The target is a YCII-related domain-containing protein from Actinomycetes, and the sequence used may be a single domain of it.

Target sequence: MYLAVTAYRNGQLPPQPAVEEHWCYLDARYAERRLLCSGPQRAGTGGVLVVRAEDEESARALLDGDPLVRDGHVSYTLTAFRATRAADRAWVDP

Starting binder, a 90-residue minibinder: SKLVEKAIKAAREVPRNPGAEKILKESLAGLEERKKKGGNITRLETFRAASSIVDALRKIAAGSPSSSETAKKAREAIEVLNQIIAPLIY

Computed backbone of the complex, before any changes:
Amino acid sequence: MYLAVTAYRNGQLPPQPAVEEHWCYLDARYAERRLLCSGPQRAGTGGVLVVRAEDEESARALLDGDPLVRDGHVSYTLTAFRATRAADRAWVDP
Amino acid sequence: SKLVEKAIKAAREVPRNPGAEKILKESLAGLEERKKKGGNITRLETFRAASSIVDALRKIAAGSPSSSETAKKAREAIEVLNQIIAPLIY
Repeated sequence: MYLAVTAYRNGQLPPQPAVEEHWCYLDARYAERRLLCSGPQRAGTGGVLVVRAEDEESARALLDGDPLVRDGHVSYTLTAFRATRAADRAWVDP
Repeated sequence: SKLVEKAIKAAREVPRNPGAEKILKESLAGLEERKKKGGNITRLETFRAASSIVDALRKIAAGSPSSSETAKKAREAIEVLNQIIAPLIY
């Protein structure tokens, strides 16, 4: 499992076409069960995503494919973790 | 919501600029209608309305001296609108 934290570059929100493409991108990753959940940070500085990936390379590939990252509107950090507890193990177990 | 009301109020306090006035009026009317309708407004519709208002306000600010009251009020309204827009992205 990977925790992704994104930040808007220079504190600037991405342009409308990029955001709409980003929503389509996230919807596809949810359908593939590669995202567990995501949402905005309360500070409004970016988002948080919980990524289901086998390794860091796969998690980075998922994030780098996001139009907001690809087009340079956001940067991100990744923290690897093992889901030892979950409300539903089917979401976090291989 | 209170945030939508705050955004509408802030945008309406911006001194008029002929170059963007039509876009600003139309976008504000759309956002007010969404506010009145409540939970029937989609995330996409809210994002598009708020983004259009930001675009109009940016044109108003660009057509004014950066230290002017018009440019200052436009930037303040944009900041409030960004509080509506940012949570919709993720």

The site on the target combines a helical face (Q16, V19, E20, H22, W23, D27), neighbouring loops (L13, P14, Q41, R42, G44) and a pocket lined largely by strand residues (T6, Y8, G39, P40, G46, G47, L49). At the start, binder helix 3 lies along the helical face, helix 4 rests against target L13, and the binder's last residues, I89 and Y90, reach toward the pocket. All structures and binding outcomes here are computed, with nothing measured experimentally.

## Variant 1: N82D

N82D leaves predicted binding about the same. Asparagine and aspartate, similar in size, both rest against target L13 from helix 4, so a negative charge seems tolerated here. The starting sequence remains the working design.

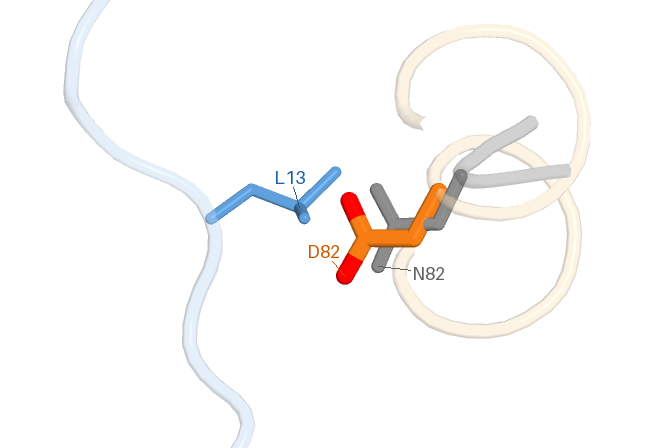
N82D beside target L13, with the old side chain in gray, the new one in orange and the target residue in blue. Each close-up shows one of several predicted models, with close polar atoms joined by dashes; a bond that most other predictions lack is treated as absent in the text.

## Variant 2: I85N

I85N makes no appreciable difference to predicted binding and is not kept. The smaller, polar asparagine only grazes target L13, which isoleucine covered from helix 4. Elsewhere, binder R48 gains contact with target Q16, while binder Y90 trades contacts with target P40 and L68 for a backbone hydrogen bond to S38. These shifts may offset one another.

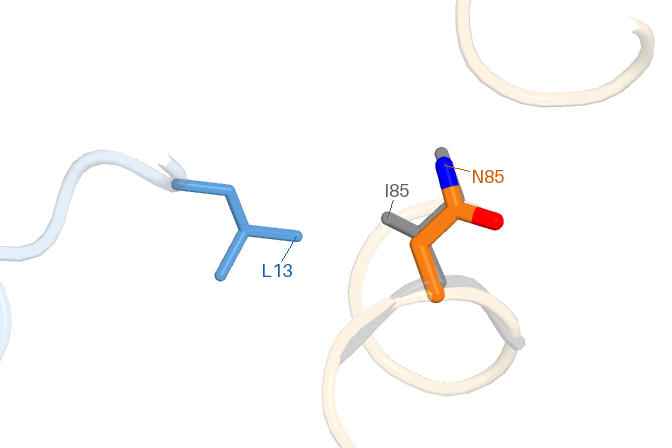
I85N beside target L13.

## Variant 3: A86R+I89V

A86R+I89V is predicted to bind more weakly and is dropped. Binder A86 originally touches target L13, while binder I89 sits against Y8 and V19 and makes backbone hydrogen bonds to H22 and W23. The variant cannot be placed reliably on the target. Arginine may crowd the interface or valine may underfill it, but the two effects are not separated.

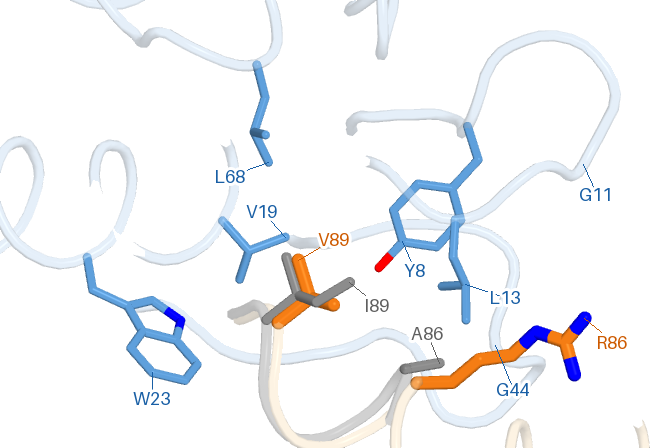
A86R+I89V with target residues including Y8, L13, V19 and W23.

## Variant 4: R43K+Y90Q

With R43K+Y90Q, the design is predicted to bind more weakly, so neither mutation stays. Binder R43 lies against target W23, and binder Y90 fills the pocket and hydrogen bonds to target T6. The new binding geometry is uncertain. Losing the aromatic ring is a plausible cause, though R43K may contribute.

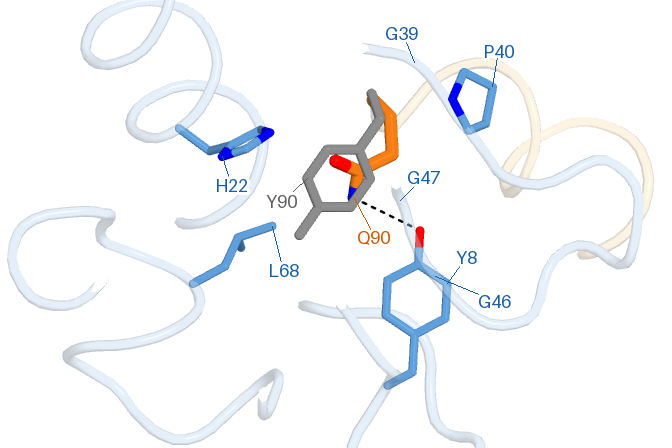
Y90Q with target residues including Y8, H22, G39 and G47.

## Variant 5: I41M

I41M is predicted to bind about as tightly as the working design, which keeps isoleucine. Neither side chain at this binder loop position makes lasting contact with the target, consistent with the neutral result.

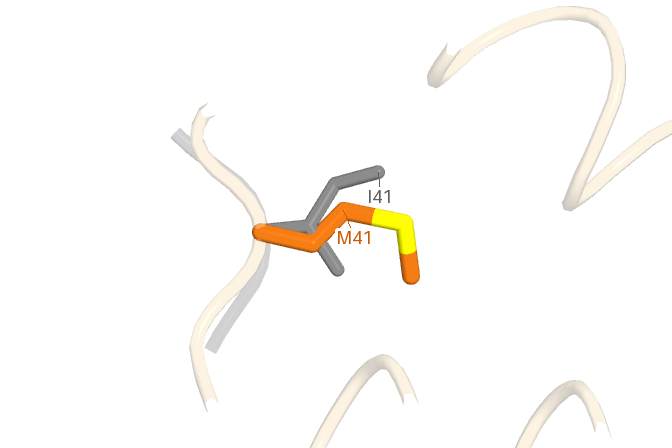
I41M, with no target residue near enough to draw.

## Variant 6: I89M

I89M is predicted to bind far more weakly and is rejected. In the binder's terminal loop, isoleucine fits against target Y8 and V19, whereas methionine yields no dependable model of the complex. Both are hydrophobic, so shape probably matters: a longer, flexible chain may replace a compact, branched one poorly and disturb the backbone hydrogen bonds to the target helix.

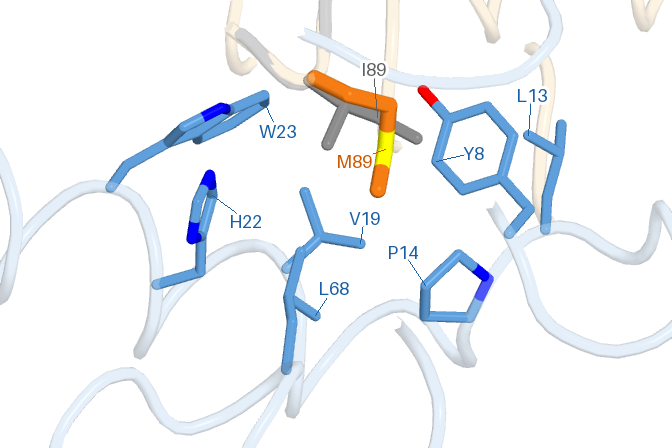
I89M among target residues including Y8, V19, H22 and W23.

## Variant 7: N82I

The N82I variant is predicted to bind more weakly, and asparagine stays. A hydrophobic partner for target L13 looks reasonable, yet the binder no longer docks convincingly, leaving no contacts to explain the loss. Since aspartate is tolerated, this position may prefer a small polar residue to a β-branched hydrophobic one.

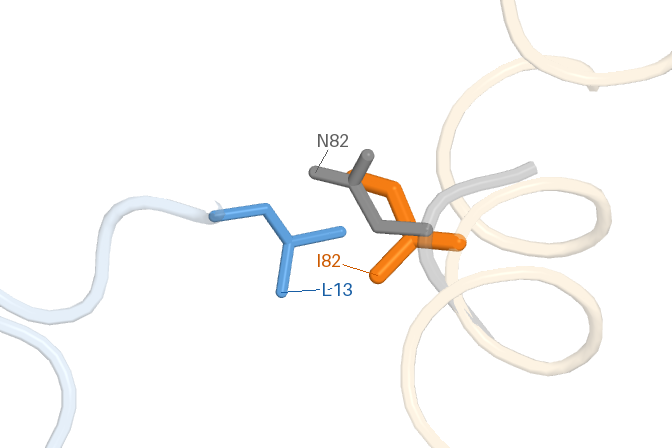
N82I next to target L13.

## Variant 8: A86L

A86L is expected to bind more weakly and is set aside. Alanine on helix 4 tucks against target L13, but the leucine variant has no well-defined placement. Together with the earlier variant containing A86R, this suggests little room for a larger side chain.

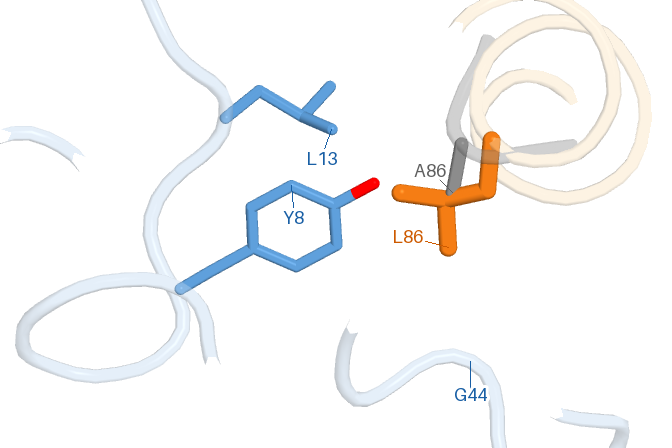
A86L with target Y8, L13 and G44.

## Variant 9: L44K

L44K is predicted to bind more tightly and becomes the working design. Leucine on helix 3 only brushes target E20 and W23, whereas lysine lies against W23. Its long chain can probably cover the indole ring while bringing a positive charge near the acidic residues of that helix, although no salt bridge appears.

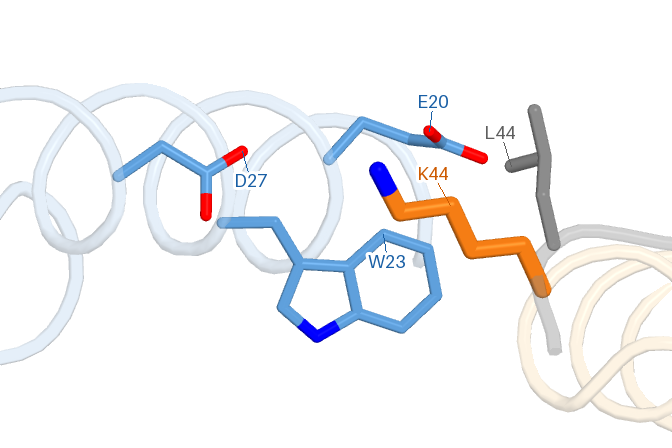
L44K with target E20, W23 and D27.

## Variant 10: Y90K

With Y90K, the binder is predicted to bind far more weakly, and tyrosine is retained. Tyrosine hydrogen bonds to target T6 and nestles among Y8, H22, L49 and the pocket's glycines. Lysine gives no trustworthy arrangement of the complex. It likely fails to fill the space of the flat ring, and its charge would be costly to bury.

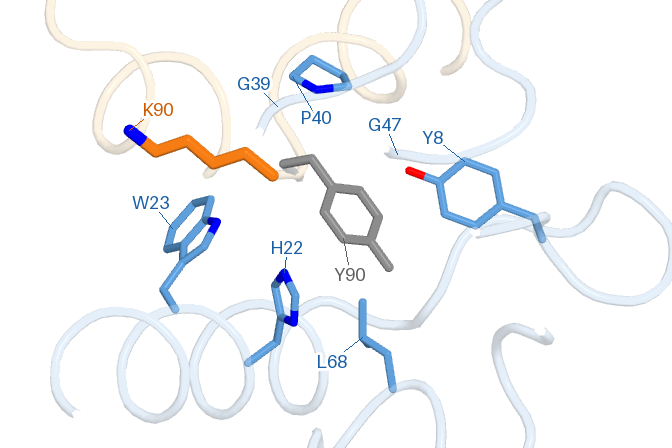
Y90K with target residues including Y8, H22, G39 and L68.

## Variant 11: K44R+P87L

K44R+P87L is predicted to bind more tightly, and both mutations enter the working design. Arginine keeps the contact with target W23 and adds a salt bridge to D27. On helix 4, replacing proline with leucine shifts contact from target P40 to R42 and may also make the helix more regular. Either mutation, or both, could account for the gain.

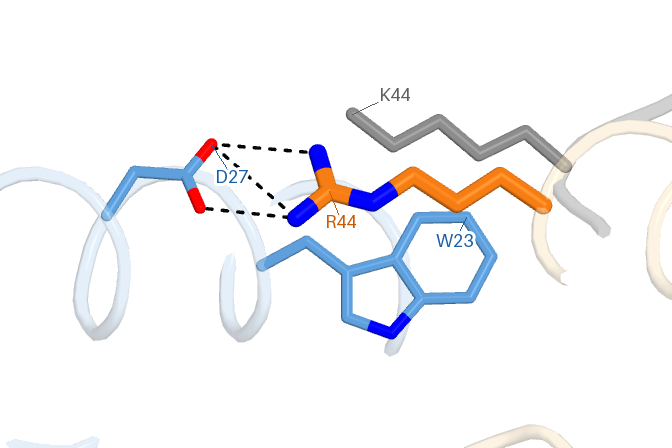
K44R with target W23 and D27.

## Variant 12: G30I

The G30I variant is predicted to bind more tightly and is carried forward. This position on binder helix 2 has no persistent target contact before or after, so contacts do not explain the result. Replacing a flexible glycine may stabilize the binder's own fold.

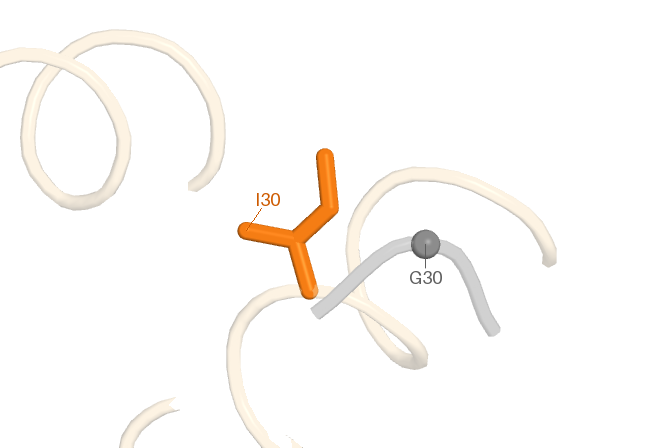
G30I, with no target residue close enough to show.

## Variant 13: L87Q+L88I

L87Q+L88I is predicted to bind more weakly and is discarded. In the working design, binder L87 now only skims target P40, Q41, R42 and G44. Glutamine settles against P40 and hydrogen bonds to the Q41 backbone, but binder A86 loses its contact with target L13. Binder position 88 touches target W23 lightly either way. The added hydrogen bond apparently does not repay the costs, which cannot be assigned to one mutation.

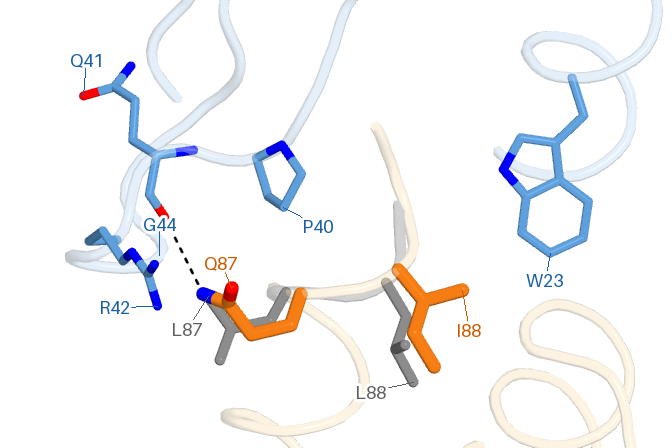
L87Q+L88I with target W23, P40, Q41, R42 and G44.

## Variant 14: R44V

R44V is expected to bind more weakly, so arginine stays. Valine still contacts target W23 but cannot form the salt bridge to D27, and binder I89 loses contact with target P14. With lysine also preferred over leucine, the position appears to reward a long, positive side chain more than hydrophobic contact alone.

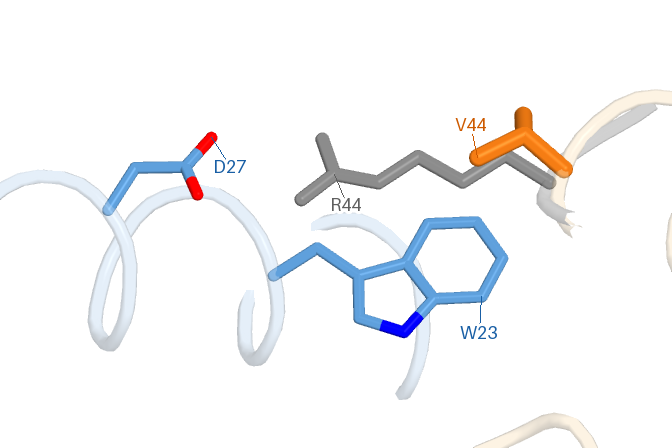
R44V with target W23 and D27.

## Variant 15: S66G

Predicted binding is essentially unchanged by S66G, which is not adopted. Neither residue engages the target consistently, and this binder loop seems to tolerate glycine's flexibility.

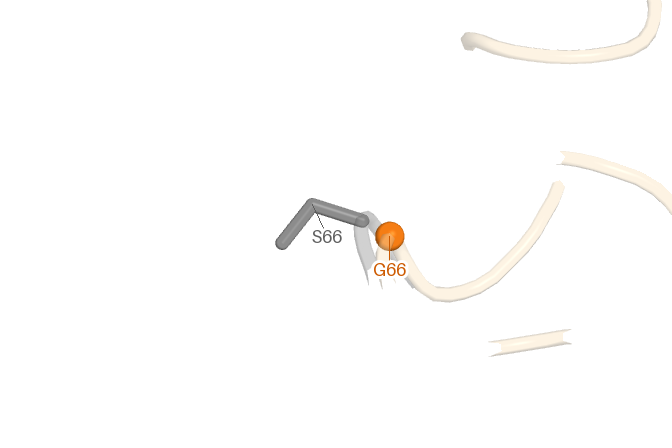
S66G, with no target residue within drawing distance.

## Variant 16: L87E

L87E is predicted to bind far more weakly, and leucine remains. Glutamate keeps only a glancing contact with target P40 and forms no salt bridge with nearby R42. Binder A86 loses target G44 and binder I89 loses target P14, although binder L88 and Y90 gain backbone hydrogen bonds to W23 and S38, respectively. An unpaired charge at this edge may shift how the binder's tail is seated.

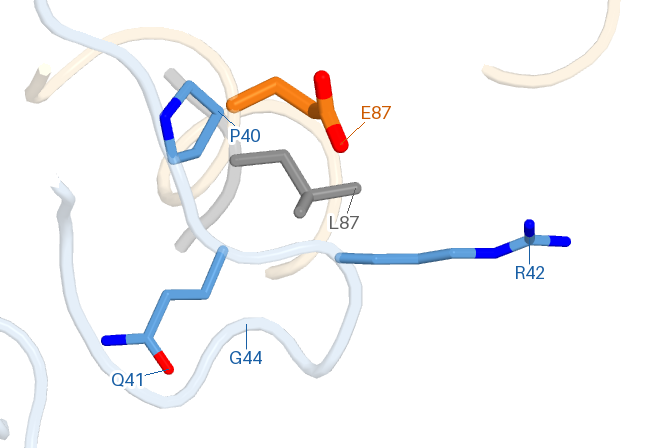
L87E with target P40, Q41, R42 and G44.

## Variant 17: Y90F

Y90F is predicted to bind about equally well, and the working design keeps tyrosine. Phenylalanine loses the hydrogen bond to target T6 but preserves most pocket contacts. Binder A86 meanwhile gains a backbone hydrogen bond to target Y8 and loses contact with L13. Set against the lysine result, this suggests that the ring matters more than the hydroxyl.

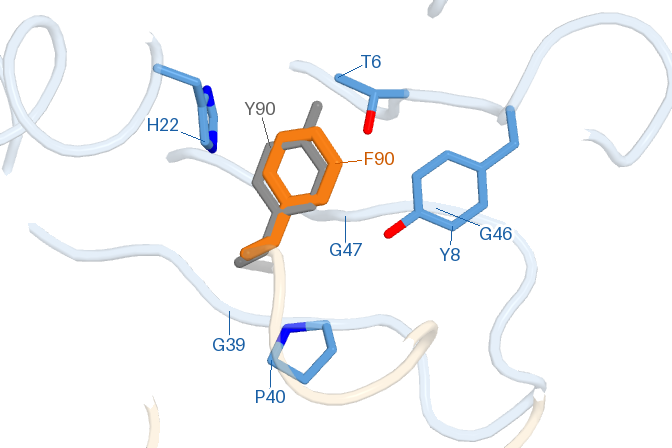
Y90F with target residues including T6, Y8, H22 and G39.

## The resulting design

The best design overall is variant 12, which carries G30I+L44R+P87L relative to the start and is predicted to bind far more tightly than the starting binder, with a confidently modelled interface.

Final sequence: SKLVEKAIKAAREVPRNPGAEKILKESLAILEERKKKGGNITRRETFRAASSIVDALRKIAAGSPSSSETAKKAREAIEVLNQIIALLIY

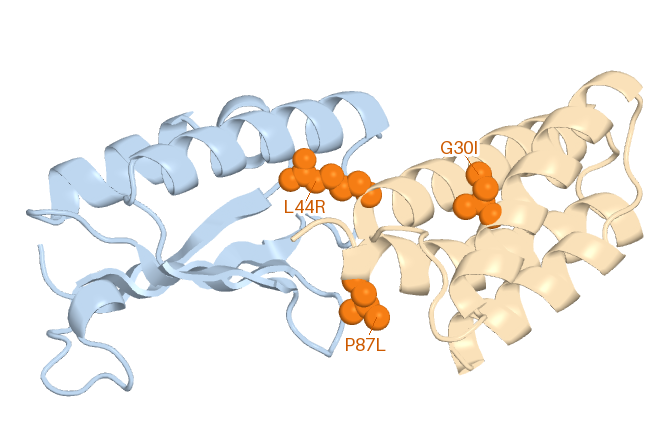
The final complex, with the target in pale blue, the binder in pale orange and the side chains that differ from the start as orange spheres.

## What this target wants

The predictions favor a binder anchored by its tail: an aromatic ring at position 90 in the pocket around target T6, Y8 and H22, and isoleucine at 89 against target Y8, P14 and V19. On helix 3 they favor a long, positive residue at 44, where arginine reaches both target W23 and D27. Binder F47 against Q16, V19 and W23, and binder R48 paired with E20, complete that face, though neither is varied here.

Near target L13, the models prefer alanine at binder position 86 and a small polar residue at 82, while 85 accepts isoleucine or asparagine. They also support leucine at 87 and, away from the interface, isoleucine over glycine at 30. They argue most strongly against methionine at 89, lysine at 90 and glutamate at 87, and also against added bulk at 86, isoleucine at 82 and valine at 44.